# Reading a nanobody interface with a DUF4440 domain-containing protein

The target, a DUF4440 domain-containing protein from Acidobacteriaceae: MTFRGFLLIGCISVLGIPACHAQACPSTNTLPELIKALDDAVSGPGNKDRTCLRGLMAPDAKLIPVSKSPEGKWESQPLTVEDWVTRVAKRGDKEFYERQVKYSSQTFGQIAQIWSTFEIRPTPDGKAMARGINAIQAIREGPGDGSGWKVTQIIWKDESPGDPVRAKDLP

The starting nanobody, numbered sequentially along its chain: EVQLVESGGGLVQPGGSLRLSCAASGGSIIDFAIGWFRQAPGKEREFVAAINLLLDFTAYADSVKGRFTISADNSKNTAYLQMNSLKPEDTAVYYCAKFQAKLWSDWGQGTLVTVSS

Computed backbone of the complex, before any changes:
Amino acid sequence: MTFRGFLLIGCISVLGIPACHAQACPSTNTLPELIKALDDAVSGPGNKDRTCLRGLMAPDAKLIPVSKSPEGKWESQPLTVEDWVTRVAKRGDKEFYERQVKYSSQTFGQIAQIWSTFEIRPTPDGKAMARGINAIQAIREGPGDGSGWKVTQIIWKDESPGDPVRAKDLP
Amino acid sequence: EVQLVESGGGLVQPGGSLRLSCAASGGSIIDFAIGWFRQAPGKEREFVAAINLLLDFTAYADSVKGRFTISADNSKNTAYLQMNSLKPEDTAVYYCAKFQAKLWSDWGQGTLVTVSS
Repeated sequence: MTFRGFLLIGCISVLGIPACHAQACPSTNTLPELIKALDDAVSGPGNKDRTCLRGLMAPDAKLIPVSKSPEGKWESQPLTVEDWVTRVAKRGDKEFYERQVKYSSQTFGQIAQIWSTFEIRPTPDGKAMARGINAIQAIREGPGDGSGWKVTQIIWKDESPGDPVRAKDLP
Repeated sequence: EVQLVESGGGLVQPGGSLRLSCAASGGSIIDFAIGWFRQAPGKEREFVAAINLLLDFTAYADSVKGRFTISADNSKNTAYLQMNSLKPEDTAVYYCAKFQAKLWSDWGQGTLVTVSS
């Protein structure tokens, strides 16, 4: 039995004990890398370990869903990263996948903004269960460990009949 | 927030049918997805089915696929769960919930379904 640089081990024989492999969080040296890392970090089982998600967030980052109140007014409830983690953990083992299916960005030095169409799916394939727009603000941190693009804020809203995702924001 | 009220639960024999309703107020069901979940005594809440009218989306848990059908009537602001070929394992409190802005919320109070032989 041979081990390699990854300790990707299944239990095979006798008393071989599989270890929980620590996975390094992805680098975010580019905005496309940040987007992929975000998709991966928010996807999966609701109770998934969110260490890599926390690593993508600048200090005091805000996650801001926009929805209608019972009175029909648009409002927001800013969440901390830990608020979001706690709420999504209530899904238990149920998996959900988020992907940014089309985005554009503007960058000036250490600041960026990203306008991105998201889709939510219960499986990696199939039809989207929900779709909308993420407005992402990011800052480039570094140098040193943890350098790269970090999220300072995401504001998002679901598509609705009054606010359809426009053709320019679709693949 | 949206208020969701489940109804249509009851006692039914194995092989029977029931139709559950999830009536929404304080929001329009075209603006969000609606899901059905169930919780049997001593078990965790589990997903049953979901619908998004705007996106023409439906999904089912494997345990109910082919037996249960989710639908919605936008004019009545109501989602439905048609449950056919019911089994004792389907006994649970059934809840509906809203999925909006990437989160499940606005859980109803639940309706009891009992399938007894």

The target's site spans strands (including F96, E98, I120, M129 and W156), a helix (R87, R91) and nearby loops. The binder's CDR2 lies along target K127–R131 and E159–P161, while CDR3 reaches the strands and helix.

All structures and binding outcomes here are computed, and none has been measured. Each step mutates the reference, the best design so far. Mutated residues are the binder's, and their contact partners are the target's.

## Step 1: L55->F, K102->I

Problem. L55 rests on A130 and R131. K102 lies against F118, I120 and W156, salt-bridges E98, and hydrogen-bonds to N134 and R91. What do more hydrophobic replacements do?

Solution. Predicted binding is much weaker, and no reliable pose emerges. Isoleucine cannot supply lysine's charge or reach, a likely cause, though F55 may contribute.

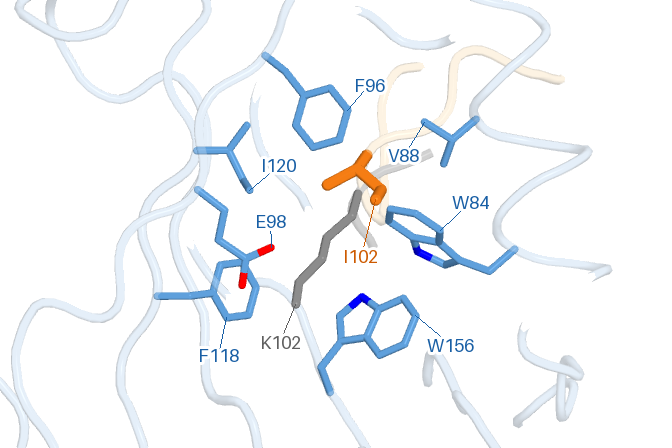
K102->I near target F96, E98 and W156, with the old side chain gray, the new one orange and target residues blue. Only one of the repeated predictions is pictured each time, with dashes for its possible hydrogen bonds; the discussion ignores those that don't recur across predictions.

## Step 2: F57->V, F99->Y

Problem. F57 covers P122 and K127–M129, and F99 contacts I120, M129 and A130. How does shrinking one and adding a hydroxyl to the other fare?

Solution. The modelled interface improves, making this the reference. V57 only grazes the target, but Y99 also reaches D158, and binder D31 gains a salt bridge to K68. These gains may outweigh the lost packing.

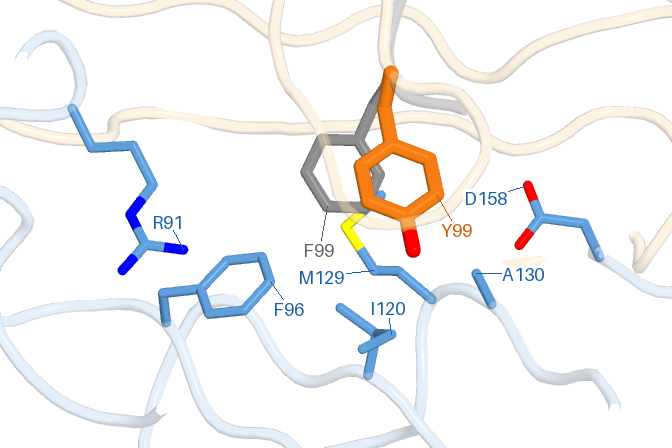
F99->Y with target I120, M129, A130 and D158.

## Step 3: D31->S, L54->V

Problem. D31 pairs with K68, and L54 lies on E159–P161. What happens when both shrink?

Solution. The design is less likely to bind, by the model. S31 has no lasting contact and V54 no longer reaches E159, so lost charge pairing, lost packing or both may be responsible.

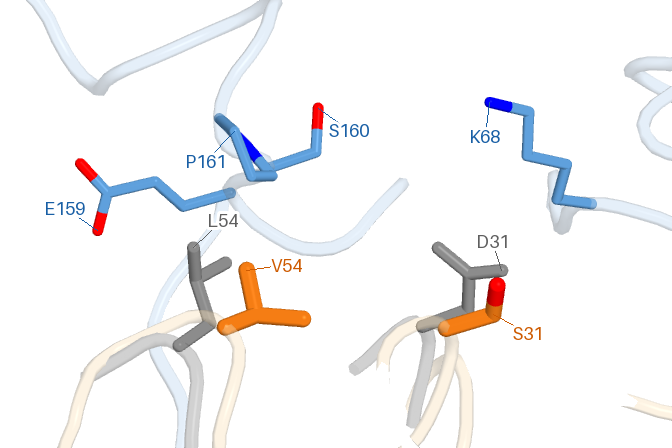
L54->V and D31->S with target K68 and E159–P161.

## Step 4: N52->E, V57->I

Problem. N52 hydrogen-bonds to the backbone of M129, and V57 brushes A128 and M129. How do longer side chains fare?

Solution. The modelled interface deteriorates sharply. I57 settles on M129, but E52 makes no stable contact, and binder L54 and L55 lose some packing. Glutamate probably cannot reproduce the shorter amide's backbone bond.

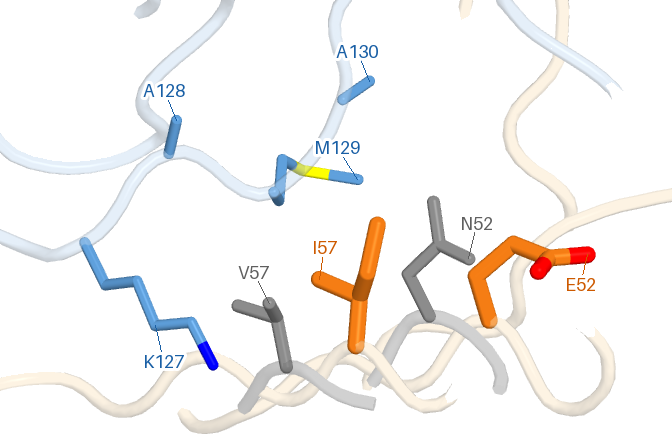
V57->I and N52->E beside target K127–A130.

## Step 5: G27->V, A101->W, K102->W

Problem. G27 skims P70, and the backbone of A101 bonds to W156 and D158. K102 sits among aromatic residues, paired with E98. What does added bulk do?

Solution. It is predicted to be very harmful, leaving no trustworthy pose. Adjacent tryptophans plausibly crowd the site while removing the charge pair, although no mutation is isolated.

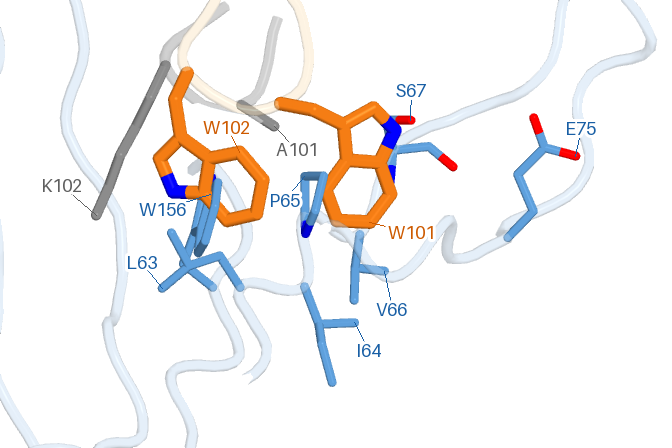
K102->W and A101->W, laid onto the earlier design's pose, near target P65, S67 and W156.

## Step 6: L54->A, V57->Y, A101->N

Problem. L54 covers E159–P161, V57 lightly meets A128 and M129, and A101 has backbone bonds to W156 and D158. What follows from trimming the first and enlarging the others?

Solution. Predicted binding is far weaker. Y57 gains a hydrogen bond to R131 and N101 bonds to the V66 backbone, but the W156 bond disappears and A54 retains only P161. New polar contacts apparently fail to compensate.

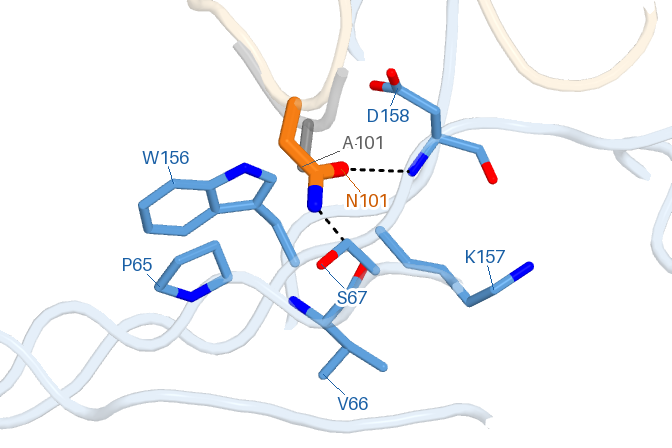
A101->N with target V66, W156 and D158.

## Step 7: D31->L, A101->S

Problem. D31 salt-bridges K68, and the backbone of A101 holds W156 and D158. How do leucine and serine compare?

Solution. The pair is predicted to be harmful. L31 touches K68 without a charge to pair, and S101 keeps the D158 bond but loses W156. Either loss could matter.

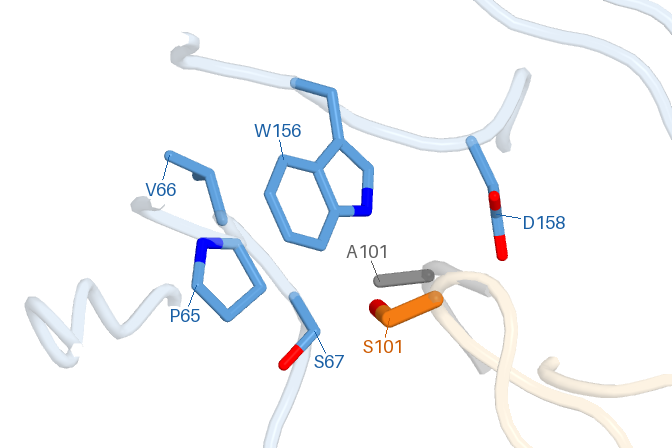
A101->S with target S67, W156 and D158.

## Step 8: A33->P, A59->S, Y99->F, A101->V

Problem. A33 and A59 graze M129 and P122, respectively. Y99 contacts I120, M129, A130 and D158, while A101 bonds to W156 and D158. What does this combination do?

Solution. The model makes binding much less likely. P33 and S59 remain marginal, and F99 trades D158 for F96. V101 presses on P65, S67 and W156 but loses the W156 hydrogen bond, again suggesting that bulk here disturbs the backbone's fit.

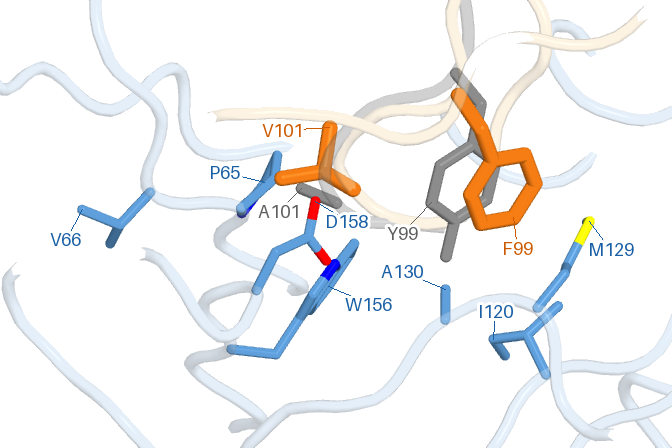
Y99->F and A101->V with target I120, M129, W156 and D158.

## Step 9: I30->R, L55->I, D56->S

Problem. I30 and D56 have no persistent contacts, while L55 rests on A130 and E159. What is the effect of changing all three?

Solution. Predicted binding is stronger, and this becomes the reference. I55 keeps the same partners, and R30 and S56 stay unengaged, so local contacts do not explain the gain. Elsewhere, binder V2 meets P70 and binder Q100 bonds to the K68 backbone, perhaps reflecting a small shift in pose.

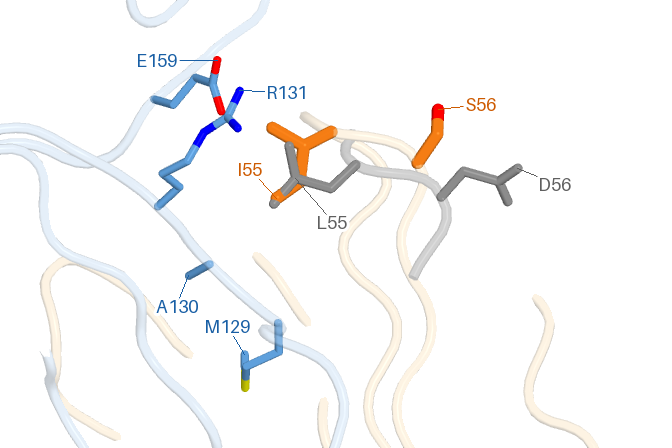
L55->I and D56->S near target A130, R131 and E159.

## Step 10: V57->F, L103->E

Problem. V57 touches M129, and L103 leans on R87. How do a ring and an acid fare there?

Solution. The modelled interface deteriorates. F57 adds A128, and E103 still lies against R87, though without a salt bridge. The contacts offer no clear reason for the decline.

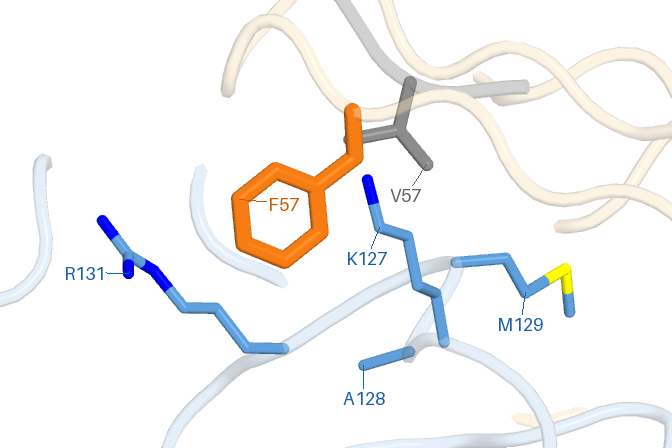
V57->F beside target A128, M129 and R131.

## Step 11: F32->Y, V57->F, Y99->F, L103->E

Problem. F32 has no regular partner, and Y99 contacts F96, I120, M129 and A130. V57 touches M129 and L103 touches R87. What happens when the previous mutations are joined by those at 32 and 99?

Solution. Together they are predicted to be helpful, giving a new reference. F57 spans A128, M129 and R131, F99 and E103 keep the old partners, and Y32 stays unengaged. Binder G27 gains a backbone bond to P70. The difference from step 10 lies in Y32, F99 or both; phenylalanine may suit the largely nonpolar patch at 99.

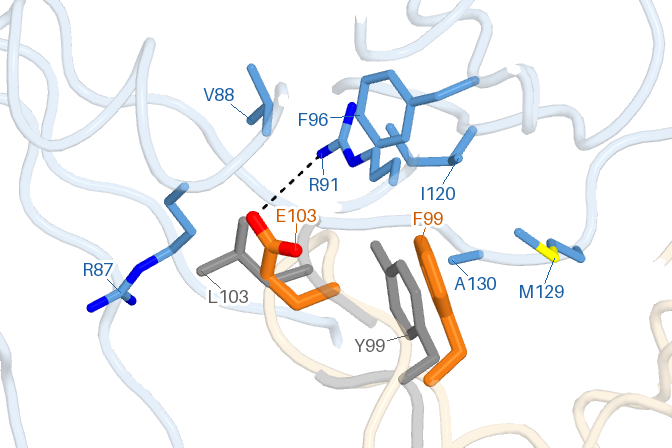
Y99->F and L103->E with target R87, F96, I120 and M129.

## Step 12: T58->R, A101->N

Problem. T58 skirts K127 and A128, and A101 has its backbone bonds to W156 and D158. What do larger polar residues do?

Solution. Predicted binding drops steeply. R58 only brushes K127, a like charge. N101 bonds to S67 but gives up W156, as in step 6, which points toward position 101 without isolating it.

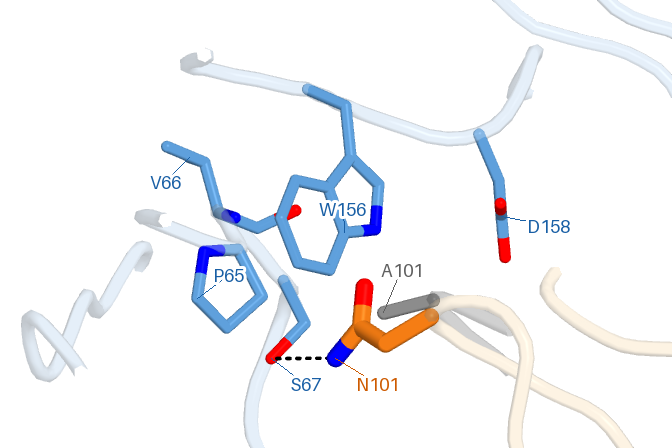
A101->N with target P65, S67, W156 and D158.

## Step 13: R30->I, K102->D

Problem. R30 hardly reaches P161. K102 lies among F96, F118, I120 and W156, bonding to E98, N134 and R91. What follows from restoring I30 and reversing the charge at 102?

Solution. The design is far less likely to bind, by the model. D102 ends up against K68 and S160, and I30 against R91, indicating a different pose. A short acid probably cannot occupy the pocket beside acidic E98.

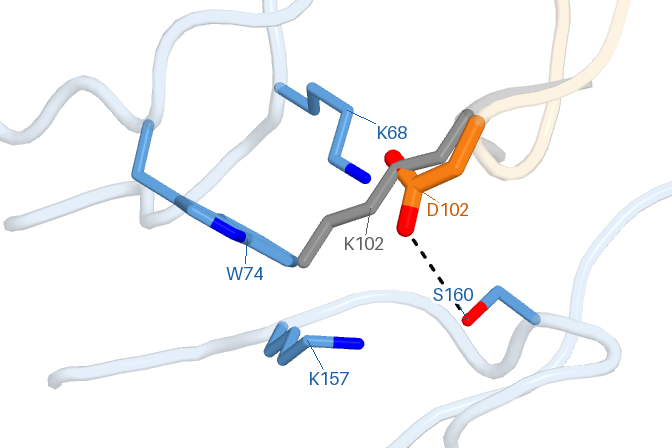
K102->D, with the old binder laid onto the new pose, near target K68, K157 and S160.

## Step 14: Q100->N, W104->I

Problem. Q100 lies on S67 and bonds to the K68 backbone, while W104 covers M129. How do smaller residues fare?

Solution. The modelled interface deteriorates greatly. N100 loses the bond, probably for lack of reach, and I104 contacts F96 instead of M129. Their separate costs are unknown.

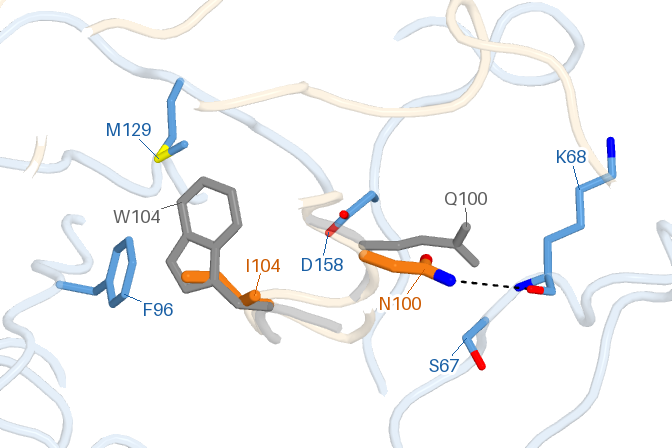
Q100->N and W104->I with target S67, K68, F96 and M129.

## Step 15: L54->A, E103->D, W104->F

Problem. L54 covers E159–P161, E103 meets R87, and W104 meets M129. What does shortening each do?

Solution. Predicted binding is weaker. D103 keeps R87 and F104 touches both F96 and M129, but A54 loses E159. Reduced coverage of that loop is a plausible cause, consistent with steps 3 and 6.

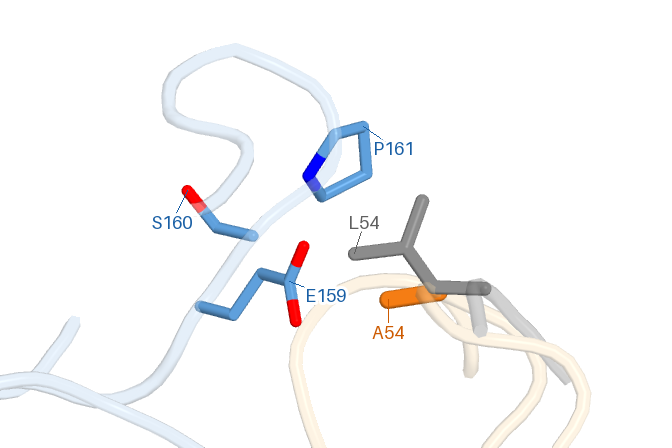
L54->A beside target E159, S160 and P161.

## The resulting design

The best design overall comes from step 11: EVQLVESGGGLVQPGGSLRLSCAASGGSIRDYAIGWFRQAPGKEREFVAAINLLISFTAYADSVKGRFTISADNSKNTAYLQMNSLKPEDTAVYYCAKFQAKEWSDWGQGTLVTVSS

It carries I30->R, F32->Y, L55->I, D56->S and L103->E; the mutations of step 2 have been reversed. Its modelled interface is confident, and predicted binding is much stronger than at the start.

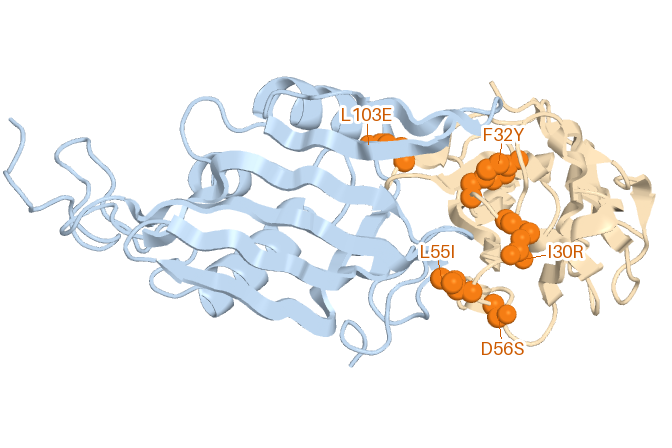
The whole final complex, with the target pale blue, the binder pale orange and side chains that differ from the start as orange spheres.

## What this target wants

The predictions favor a CDR3 anchored by lysine at binder 102, whose long chain lies among target aromatics and whose charge meets E98. They favor alanine at 101, with its backbone bonded to W156 and D158, and glutamine at 100, reaching the K68 backbone.

Around target M129, they favor aromatic residues at binder 99 and 104 and asparagine at 52. Leucine at 54 covers the E159–P161 loop, and aspartate at 31 pairs with K68. The choices at 57 and 103 appear to depend on the rest of the sequence.

Since mutations always come in groups, these preferences are inferences. The predictions argue against replacing K102, enlarging A101, shortening L54 or Q100, putting glutamate at 52, or removing the charge at 31.